Substitutions in an antibody Fv directed at an RNA-binding protein from Eubacteriales

Target sequence: MCESNAYLKDGDNEVMLMESVDTIEPYENGLKLMDSFGKQMFIKAKIKNMTLLNHRIILEKLPLDNL

Starting heavy and light chains, each numbered sequentially: VH: EVQLVESGGGLIQPGGSLRLSCSASEFTLSSYGMTWVRQAPGKGLEWVSIIFKRGSTEYADSVKGRFSISRDDSRNTLYLQMNSLRAEDTAVYYCARVAISVPGILDSVSFDIWGQGTMVTVSS VL: QSALTQPPSASGSPGQSVTISCTGTRSDYEDEKEISWYQQHPGKAPKLIISENSKRPSGVPARFSGSKSGNRASLTVSGLQTEDEADYYCSSGDVYIDDYVFGTGTKVTVL

Predicted starting complex, target first:
């Protein structure tokens, strides 16, 4: 019911990365996401914003030059 | 010509350690990401580790905590330190140069230059 | 998590075409991933033959072509020659998602 989905956004483009996100935690130089089924994903991104009433977590790519 | 040459493979007992080297010719290794890929006898390709241009590293789950990728810019050489070796680590180890494509929302990775490989055998 | 499935083998006679599939997990971001293809002759290192789904590196013959639609990529070898007998691997990975994978591999035999 109160499930939020994570998206990667770059300008006007976005793509869904994970449905039903359970946890997000800092991990190395990015984030570790886990859904309600225990599936995990590591991504070199930061949280841009969260609109929780709309069930959206928006991530933004870390600059390539920082890697 | 642009070239990668691996060395340092050999026979080692389980629990042992080994360091692989990958020397680059005719390109500056620190200007690119670099990767290690392995292939067990008769099996497919398995990604092992990557080091990006500015030094960020990633590891496959199967080697995380045991293997360490690094490079020495003054020697133009990539390394793979392999500790706590197991029989399942037996493989030919290739180094390869990372090419990154930037169009689109995801920046894709491919491996455009490969070395000839060096064989690591982990056996008692 | 990510897996790229290929048929274990494919075959054709000289001059014919062979198409190899590479199927990933169905998801929105999998559709955005780009596929590369590698050729490996016995006892040799892999060689990149297709990147960015369809781009041929310099020196790769035009008879090699690639495409991708959704989570399914294809490599076609047209005008098959005996030297095309090799193992072929698809691969995907990107800078931001920690997900570098090779396909299961396809042995191409020229009859």
């Amino acid at each position: 019911m109160c499930e939020s989905n994570a998206y990667l956004k770059d300008g006007d483009n976005e793509v869904m990365l994970m449905e039903s996100v359970d946890t997000i935690e800092p991990y190395e130089n990015g984030l570790k996401l886990m859904d309600s089924f225990g599936k995990q994903m590591f991504i070199k991104a930061k949280i841009k914003n969260m609109t929780l009433l709309n069930h959206r977590i928006i991530l933004e790519k870390l600059p390539l030059d920082n890697l | 010509e642009v070239q990668l040459v691996e060395s340092g493979g050999g026979l080692i007992q389980p629990g042992g350690s080994l360091r692989l080297s990958c020397s680059a010719s005719e390109f500056t290794l620190s200007s690119y990401g670099m990767t290690w890929v392995r292939q067990a006898p008769g099996k497919g390709l398995e990604w092992v580790s990557i080091i990006f241009k500015r030094g960020s590293t990633e590891y496959a789950d199967s080697v995380k905590g045991r293997f360490s990728i690094s490079r020495d810019d003054s020697r133009n050489t990539l390394y793979l330190q392999m500790n706590s070796l197991r029989a399942e680590d037996t493989a030919v180890y290739y180094c390869a140069r990372v090419a990154i494509s930037v169009p689109g929302i995801l920046d894709s990775v491919s491996f455009d230059i490969w070395g000839q490989g060096t064989m690591v055998t982990v056996s008692s | 998590q990510s897996a790229l499935t290929q048929p274990p083998s494919a075959s054709g006679s000289p001059g014919q075409s062979v198409t190899i599939s590479c199927t990933g997990t169905r998801s929105d971001y999998e559709d955005e991933k780009e596929i590369s293809w590698y050729q490996q002759h016995p006892g040799k290192a892999p060689k990149l033959i297709i990147s960015e789904n369809s781009k041929r590196p310099s020196g790769v013959p035009a008879r090699f072509s690639g495409s991708k639609s959704g989570n399914r990529a294809s490599l076609t070898v047209s005008g098959l020659q005996t030297e095309d007998e090799a193992d072929y691997y698809c691969s995907s990975g990107d800078v931001y998602i920690d997900d570098y994978v090779f396909g299961t591999g396809t042995k191409v035999t020229v009859l």

All structures and binding changes described here came from computational prediction, and none was measured.

1. Under heavy R54L and L106Q, predicted affinity fell steeply. Arg54, in CDR-H2, had rested against target Asp65 and Leu67 and shared a backbone hydrogen bond with the latter, while Leu106, in CDR-H3, only grazed target Leu8. The candidate could not be placed reliably on the target, so no new contacts were available to explain the loss.

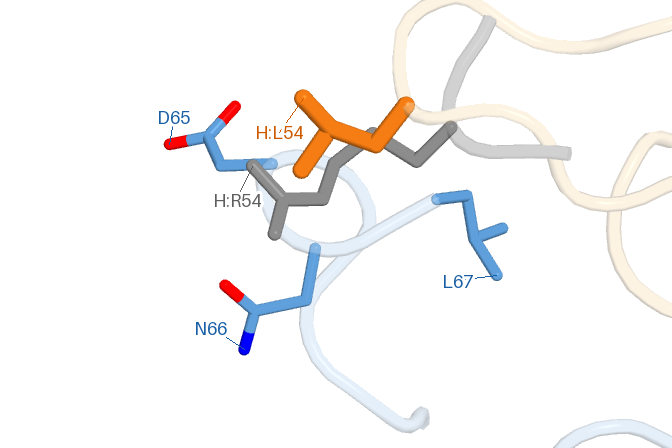
Heavy R54L beside target Asp65, Asn66 and Leu67, with the old side chain gray, the new one orange and target residues blue. Only one of the repeated predictions is pictured each time, with dashes for its possible hydrogen bonds; some don't hold up in repeat predictions, and the text doesn't count them.

2. Heavy E58D with light D28N was predicted to help binding. The shorter heavy Asp58 stopped packing against target Lys44 but kept the salt bridge to it, and remained near the like-charged target Glu28. Light Asn28, in CDR-L1, stayed against target Met16 and added a hydrogen bond to the backbone of target Leu17. An amide can donate such a bond where a carboxylate cannot, which may have contributed. This candidate became the working design.

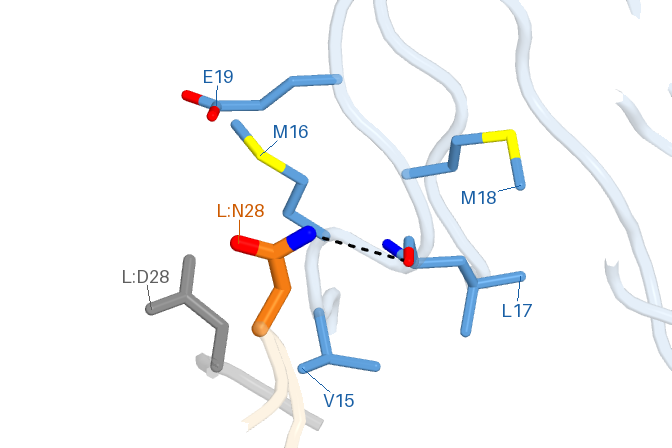
Light D28N beside target Val15, Met16, Leu17 and Glu19.

3. With heavy R54S and light E32Y engineered in, the Fv was modelled as a much looser partner. Heavy Ser54 still packed against and hydrogen-bonded to target Leu67, but lacked the arginine's contacts with target Asp65 and Asn66. Light Tyr32 lay against target Val15, as the glutamate had, and heavy Ile100 left target Leu64. The loss could not be assigned to either substitution, and neither was kept.

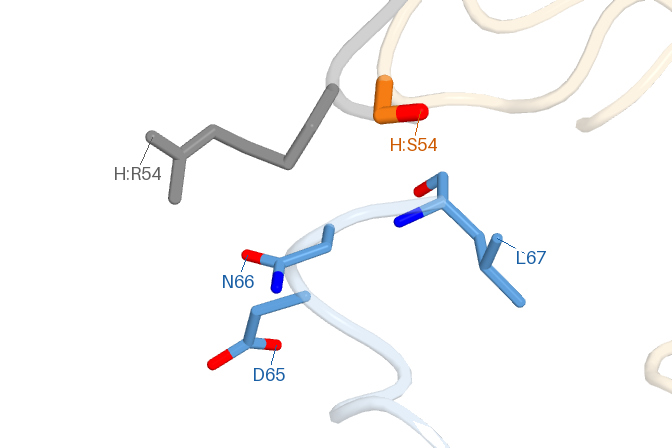
Heavy R54S beside target Asp65, Asn66 and Leu67.

4. Heavy I105W and light Y96A, compared with the working design, were predicted to reduce affinity sharply. Heavy Ile105 had nestled among target Leu8 to Asp10 and Asn13 to Val15. Tryptophan covered the same patch except for Lys9 and kept the backbone hydrogen bond to target Lys61. Light Ala96, in CDR-L3, retained its backbone bond with target Lys44 but no longer reached Lys61. Excess bulk at one site or the missing ring at the other may have been responsible.

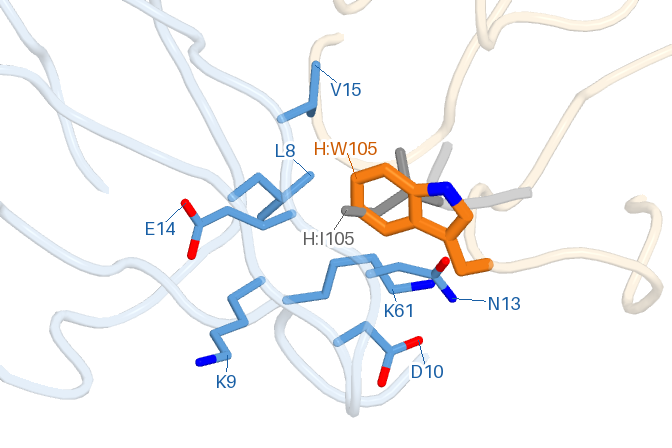
Heavy I105W among target Leu8, Asp10, Asn13, Val15 and Lys61.

5. Computed binding strength for the light Y96F and I97T candidate was far below that of the working design. Phe96 reproduced the tyrosine's contacts with target Lys44 and Lys61. Ile97, however, had packed against target Ile43, whereas Thr97 only brushed that residue and Phe42. A small polar side chain probably suited this hydrophobic strand poorly, although the missing tyrosine hydroxyl could also have mattered.

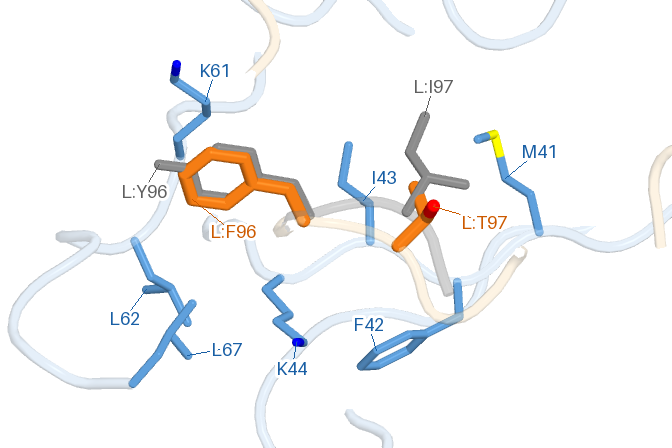
Light Y96F and I97T beside target Phe42, Ile43, Lys44 and Lys61.

6. As for heavy K53L with light E32L, the Fv was predicted to bind more loosely. Heavy residue 53 made only glancing contact with target Leu67 before and after, and light Leu32 took over the glutamate's packing on target Val15. Replacing these charges with hydrophobic groups gave neither position a new partner, and the contacts did not explain the decline.

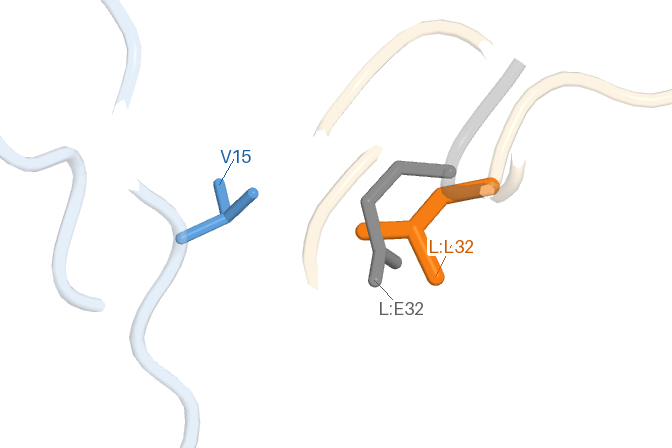
Light E32L beside target Val15.

7. Under heavy F52W together with light Y29G and V95T, modelled affinity dropped markedly. Heavy Phe52 had packed against target Lys44 and Leu67, light Tyr29 against target Leu17 and Met41, and light Val95 against target Leu64. No dependable pose emerged for the candidate. Glycine removed an entire aromatic side chain from a hydrophobic patch, a plausible cause, but the other substitutions could not be excluded.

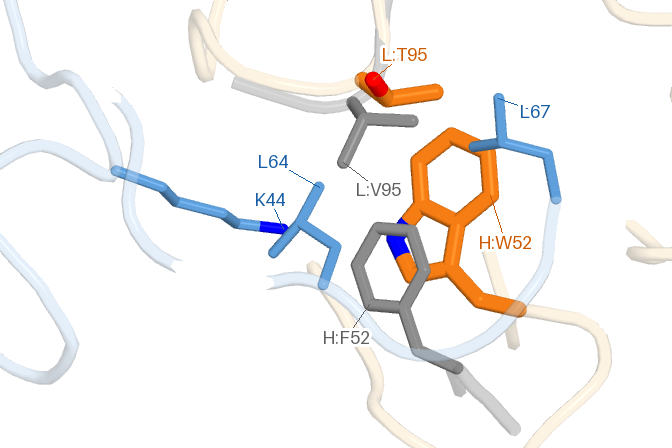
Light V95T and heavy F52W near target Lys44, Leu64 and Leu67.

8. The combination of heavy D58Y and D107E with light I97V was predicted to hurt binding badly. Heavy Tyr58 exchanged the salt bridge to target Lys44 for simple packing. The longer heavy Glu107 formed a salt bridge with target Lys61, which the aspartate had scarcely reached, and light Val97 still met target Ile43. The new ion pair apparently did not make up for the other changes, of which the lost charge beside Lys44 was the most visible.

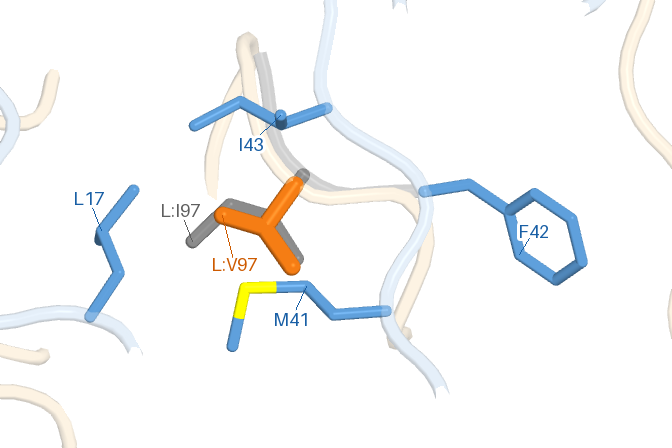
Light I97V beside target Leu17, Met41, Phe42 and Ile43.

9. With heavy I105L and L106F introduced, the Fv was expected to be a weaker partner. Leu105 matched all the isoleucine's contacts, and Phe106 packed against target Leu8 and Leu17, where the leucine had made little contact. The added packing left the result unexplained, though the loop may have depended on the shape of its original side chains.

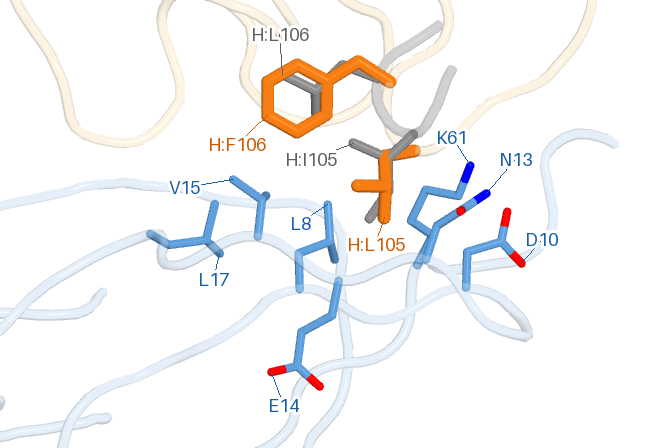
Heavy I105L and L106F beside target Leu8, Asp10, Asn13, Val15 and Leu17.

10. Heavy F52W and D58N with light N28Q were predicted to lower affinity greatly relative to the working design. Heavy Trp52 held target Leu67 but lost Lys44, and neutral heavy Asn58 offered that lysine a hydrogen bond in place of a salt bridge. Light Gln28 added packing on target Val15 and shifted its hydrogen bond from the backbone of Leu17 to that of Met16. Heavy Ile100 and light Val95 both left target Leu64. A weaker hold on Lys44 was one likely factor.

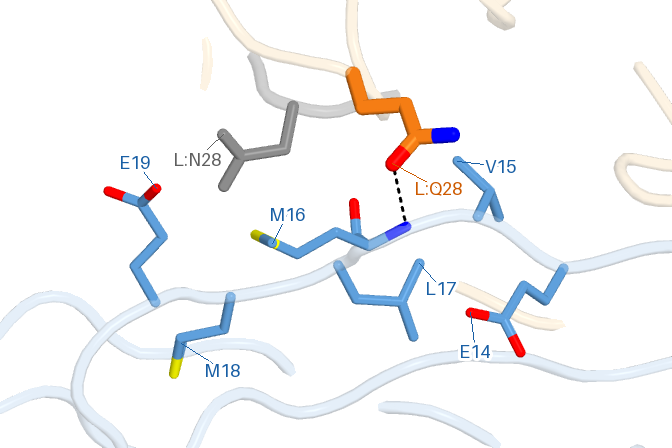
Light N28Q beside target Val15, Met16 and Leu17.

11. Predicted binding strength for the heavy D58E and A99P candidate was much lower than for the working design. Glu58, the starting residue, preserved the salt bridge to target Lys44, and residue 99 had no stable target contact in either form. Nearby, heavy Ile100 and light Val95 lost target Leu64, while light Tyr96 gained it. Proline restricts the backbone and may have reshaped CDR-H3, but its effect was not isolated.

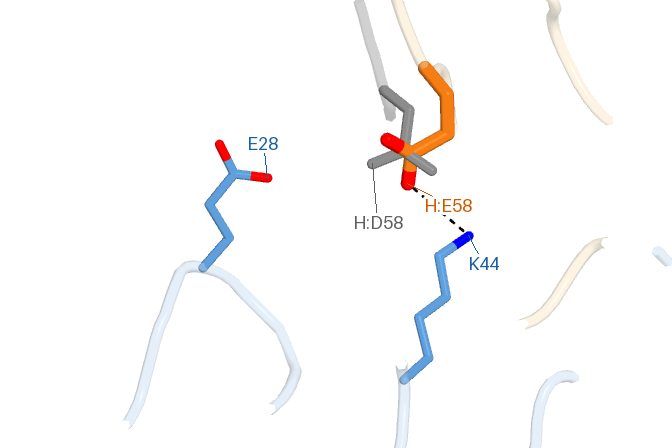
Heavy D58E beside target Glu28 and Lys44.

12. Turning to heavy G33I and R54S with light D98K, the Fv was predicted to bind more tightly. Heavy Ile33, like the glycine, made no lasting target contact, and heavy Ser54 kept only the packing on target Leu67. Light Lys98 packed against target Phe42 and shared a backbone hydrogen bond with it, where the aspartate had hardly touched. Light Tyr96 also reached target Leu67, although light Val95 lost its backbone bond to target Lys44. Lysine's long aliphatic stem may have suited Phe42. Because R54S also appeared in candidate 3, the arginine seemed dispensable in the right context. All three substitutions entered the working design.

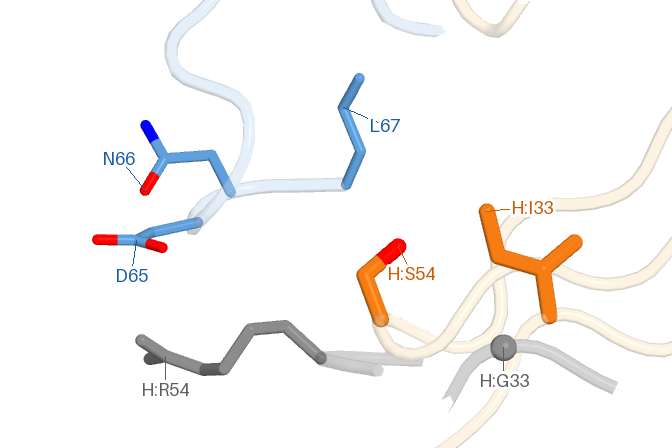
Heavy R54S and G33I, shown with target Asp65, Asn66 and Leu67.

13. Under heavy K53V and light V95L, computed affinity went down substantially. Heavy Val53 lost the lysine's faint contact with target Leu67. Light Leu95, although larger than valine, merely skimmed target Leu64 instead of packing against it. Heavy Ser54 also left target Leu67, and light Lys98 lost its backbone bond with target Phe42, suggesting that both loops sat less snugly.

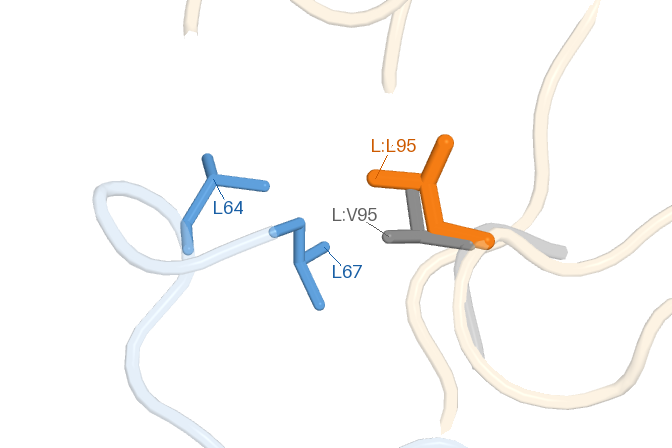
Light V95L near target Leu64 and Leu67.

14. The heavy T57R and F111Y pair was predicted to improve binding. Arg57, like the threonine, lay at the very edge of contact with target Glu28, and residue 111 had no steady contact either way. Direct contacts therefore did not account for the gain. Longer-range attraction between the arginine and Glu28, or better support of CDR-H3 by the tyrosine, remained possible. Both were carried into the working design.

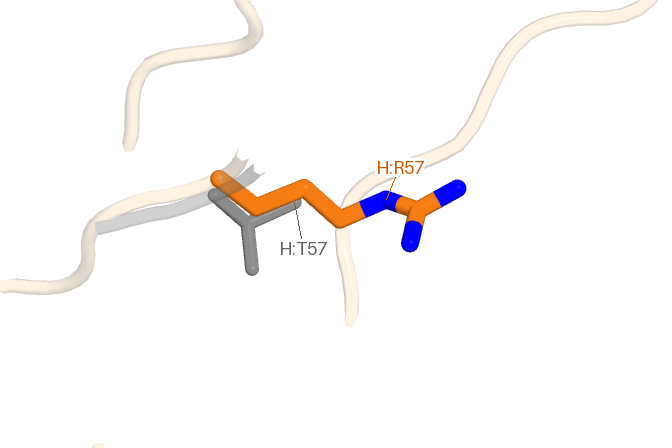
Heavy T57R, with no target residue close enough to be drawn.

15. With light N28I and V95R built in, the Fv was modelled as a looser partner. Light Ile28 added packing on target Glu19 to that on Met16. Light Arg95 gave up target Leu64 for hydrogen bonds to target Lys44 and the Asp65 backbone, and light Lys98 gained a salt bridge with target Glu28. Meanwhile heavy Phe52 lost target Lys44 and Leu67, and heavy Ser54 also lost Leu67. The new polar contacts seemingly did not repay this loss of CDR-H2 packing.

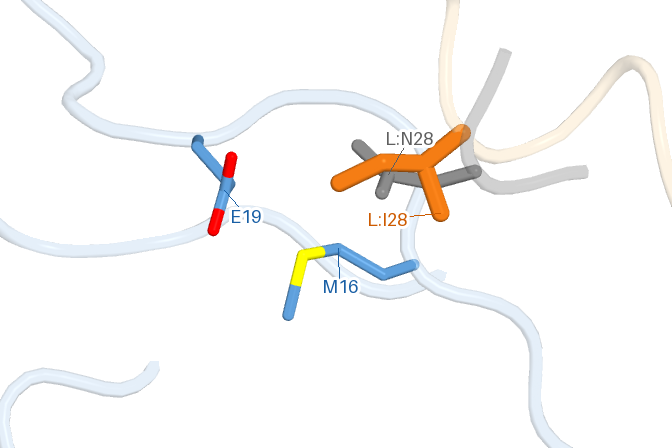
Light N28I beside target Met16 and Glu19.

16. Heavy I100V and G104T with light N28D, set against the working design, were predicted to weaken affinity severely. Heavy Val100 lost a marginal contact with target Leu64, and heavy Thr104 lacked the backbone hydrogen bond that glycine had made to target Lys61. Light Asp28 still packed against target Met16, while heavy Ser54 left target Leu67. The loop may have needed glycine's conformational freedom, although restoring an acid near target Glu19 could also have been costly.

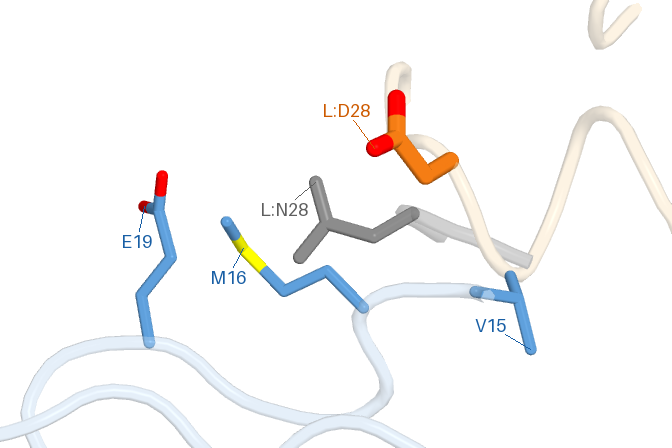
Light N28D beside target Val15, Met16 and Glu19.

Candidate 14 was the best design overall, with a confidently modelled interface and far stronger predicted binding than the starting Fv. It carried heavy G33I, R54S, T57R, E58D and F111Y, and light D28N and D98K.

Final sequences: VH: EVQLVESGGGLIQPGGSLRLSCSASEFTLSSYIMTWVRQAPGKGLEWVSIIFKSGSRDYADSVKGRFSISRDDSRNTLYLQMNSLRAEDTAVYYCARVAISVPGILDSVSYDIWGQGTMVTVSS VL: QSALTQPPSASGSPGQSVTISCTGTRSNYEDEKEISWYQQHPGKAPKLIISENSKRPSGVPARFSGSKSGNRASLTVSGLQTEDEADYYCSSGDVYIKDYVFGTGTKVTVL

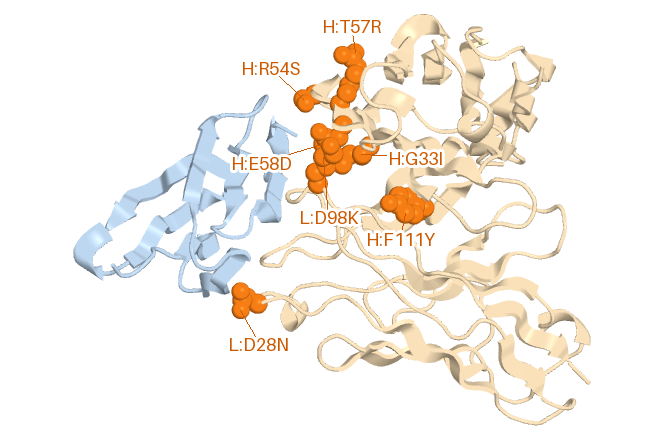
The final complex, with the target pale blue, the binder pale orange and side chains that differ from the start as orange spheres.

No substitution was tested alone, so the preferences at individual positions remained inferences. In the heavy chain, the predictions favored flexible Gly104 and branched Ile105, both bonding through their backbones to target Lys61, with the isoleucine seated among target Leu8, Asp10, Asn13 and Val15. They also favored a short acid, Asp58, paired with target Lys44, and Phe52 against target Lys44 and Leu67, with serine sufficient at position 54.

In the light chain, they favored neutral Asn28 against target Met16 and aromatic Tyr29 over target Val15, Leu17 and Met41. CDR-L3 fared best with compact Val95 on target Leu64, Tyr96 against target Lys61 and Leu67, hydrophobic Ile97 on target Met41 and Ile43, and Lys98 along target Phe42. Light residues 96 and 98 also made backbone hydrogen bonds with target Lys44 and Phe42, respectively.

The predictions disfavored candidates with tryptophan at heavy 52 or 105, a neutral residue at heavy 58, proline at heavy 99, hydrophobic replacements for heavy Lys53 or light Glu32, or smaller side chains at light 29, 96 or 97. Additional contacts were often not enough, and the better candidates left the central hydrophobic residues intact while changing their neighbors.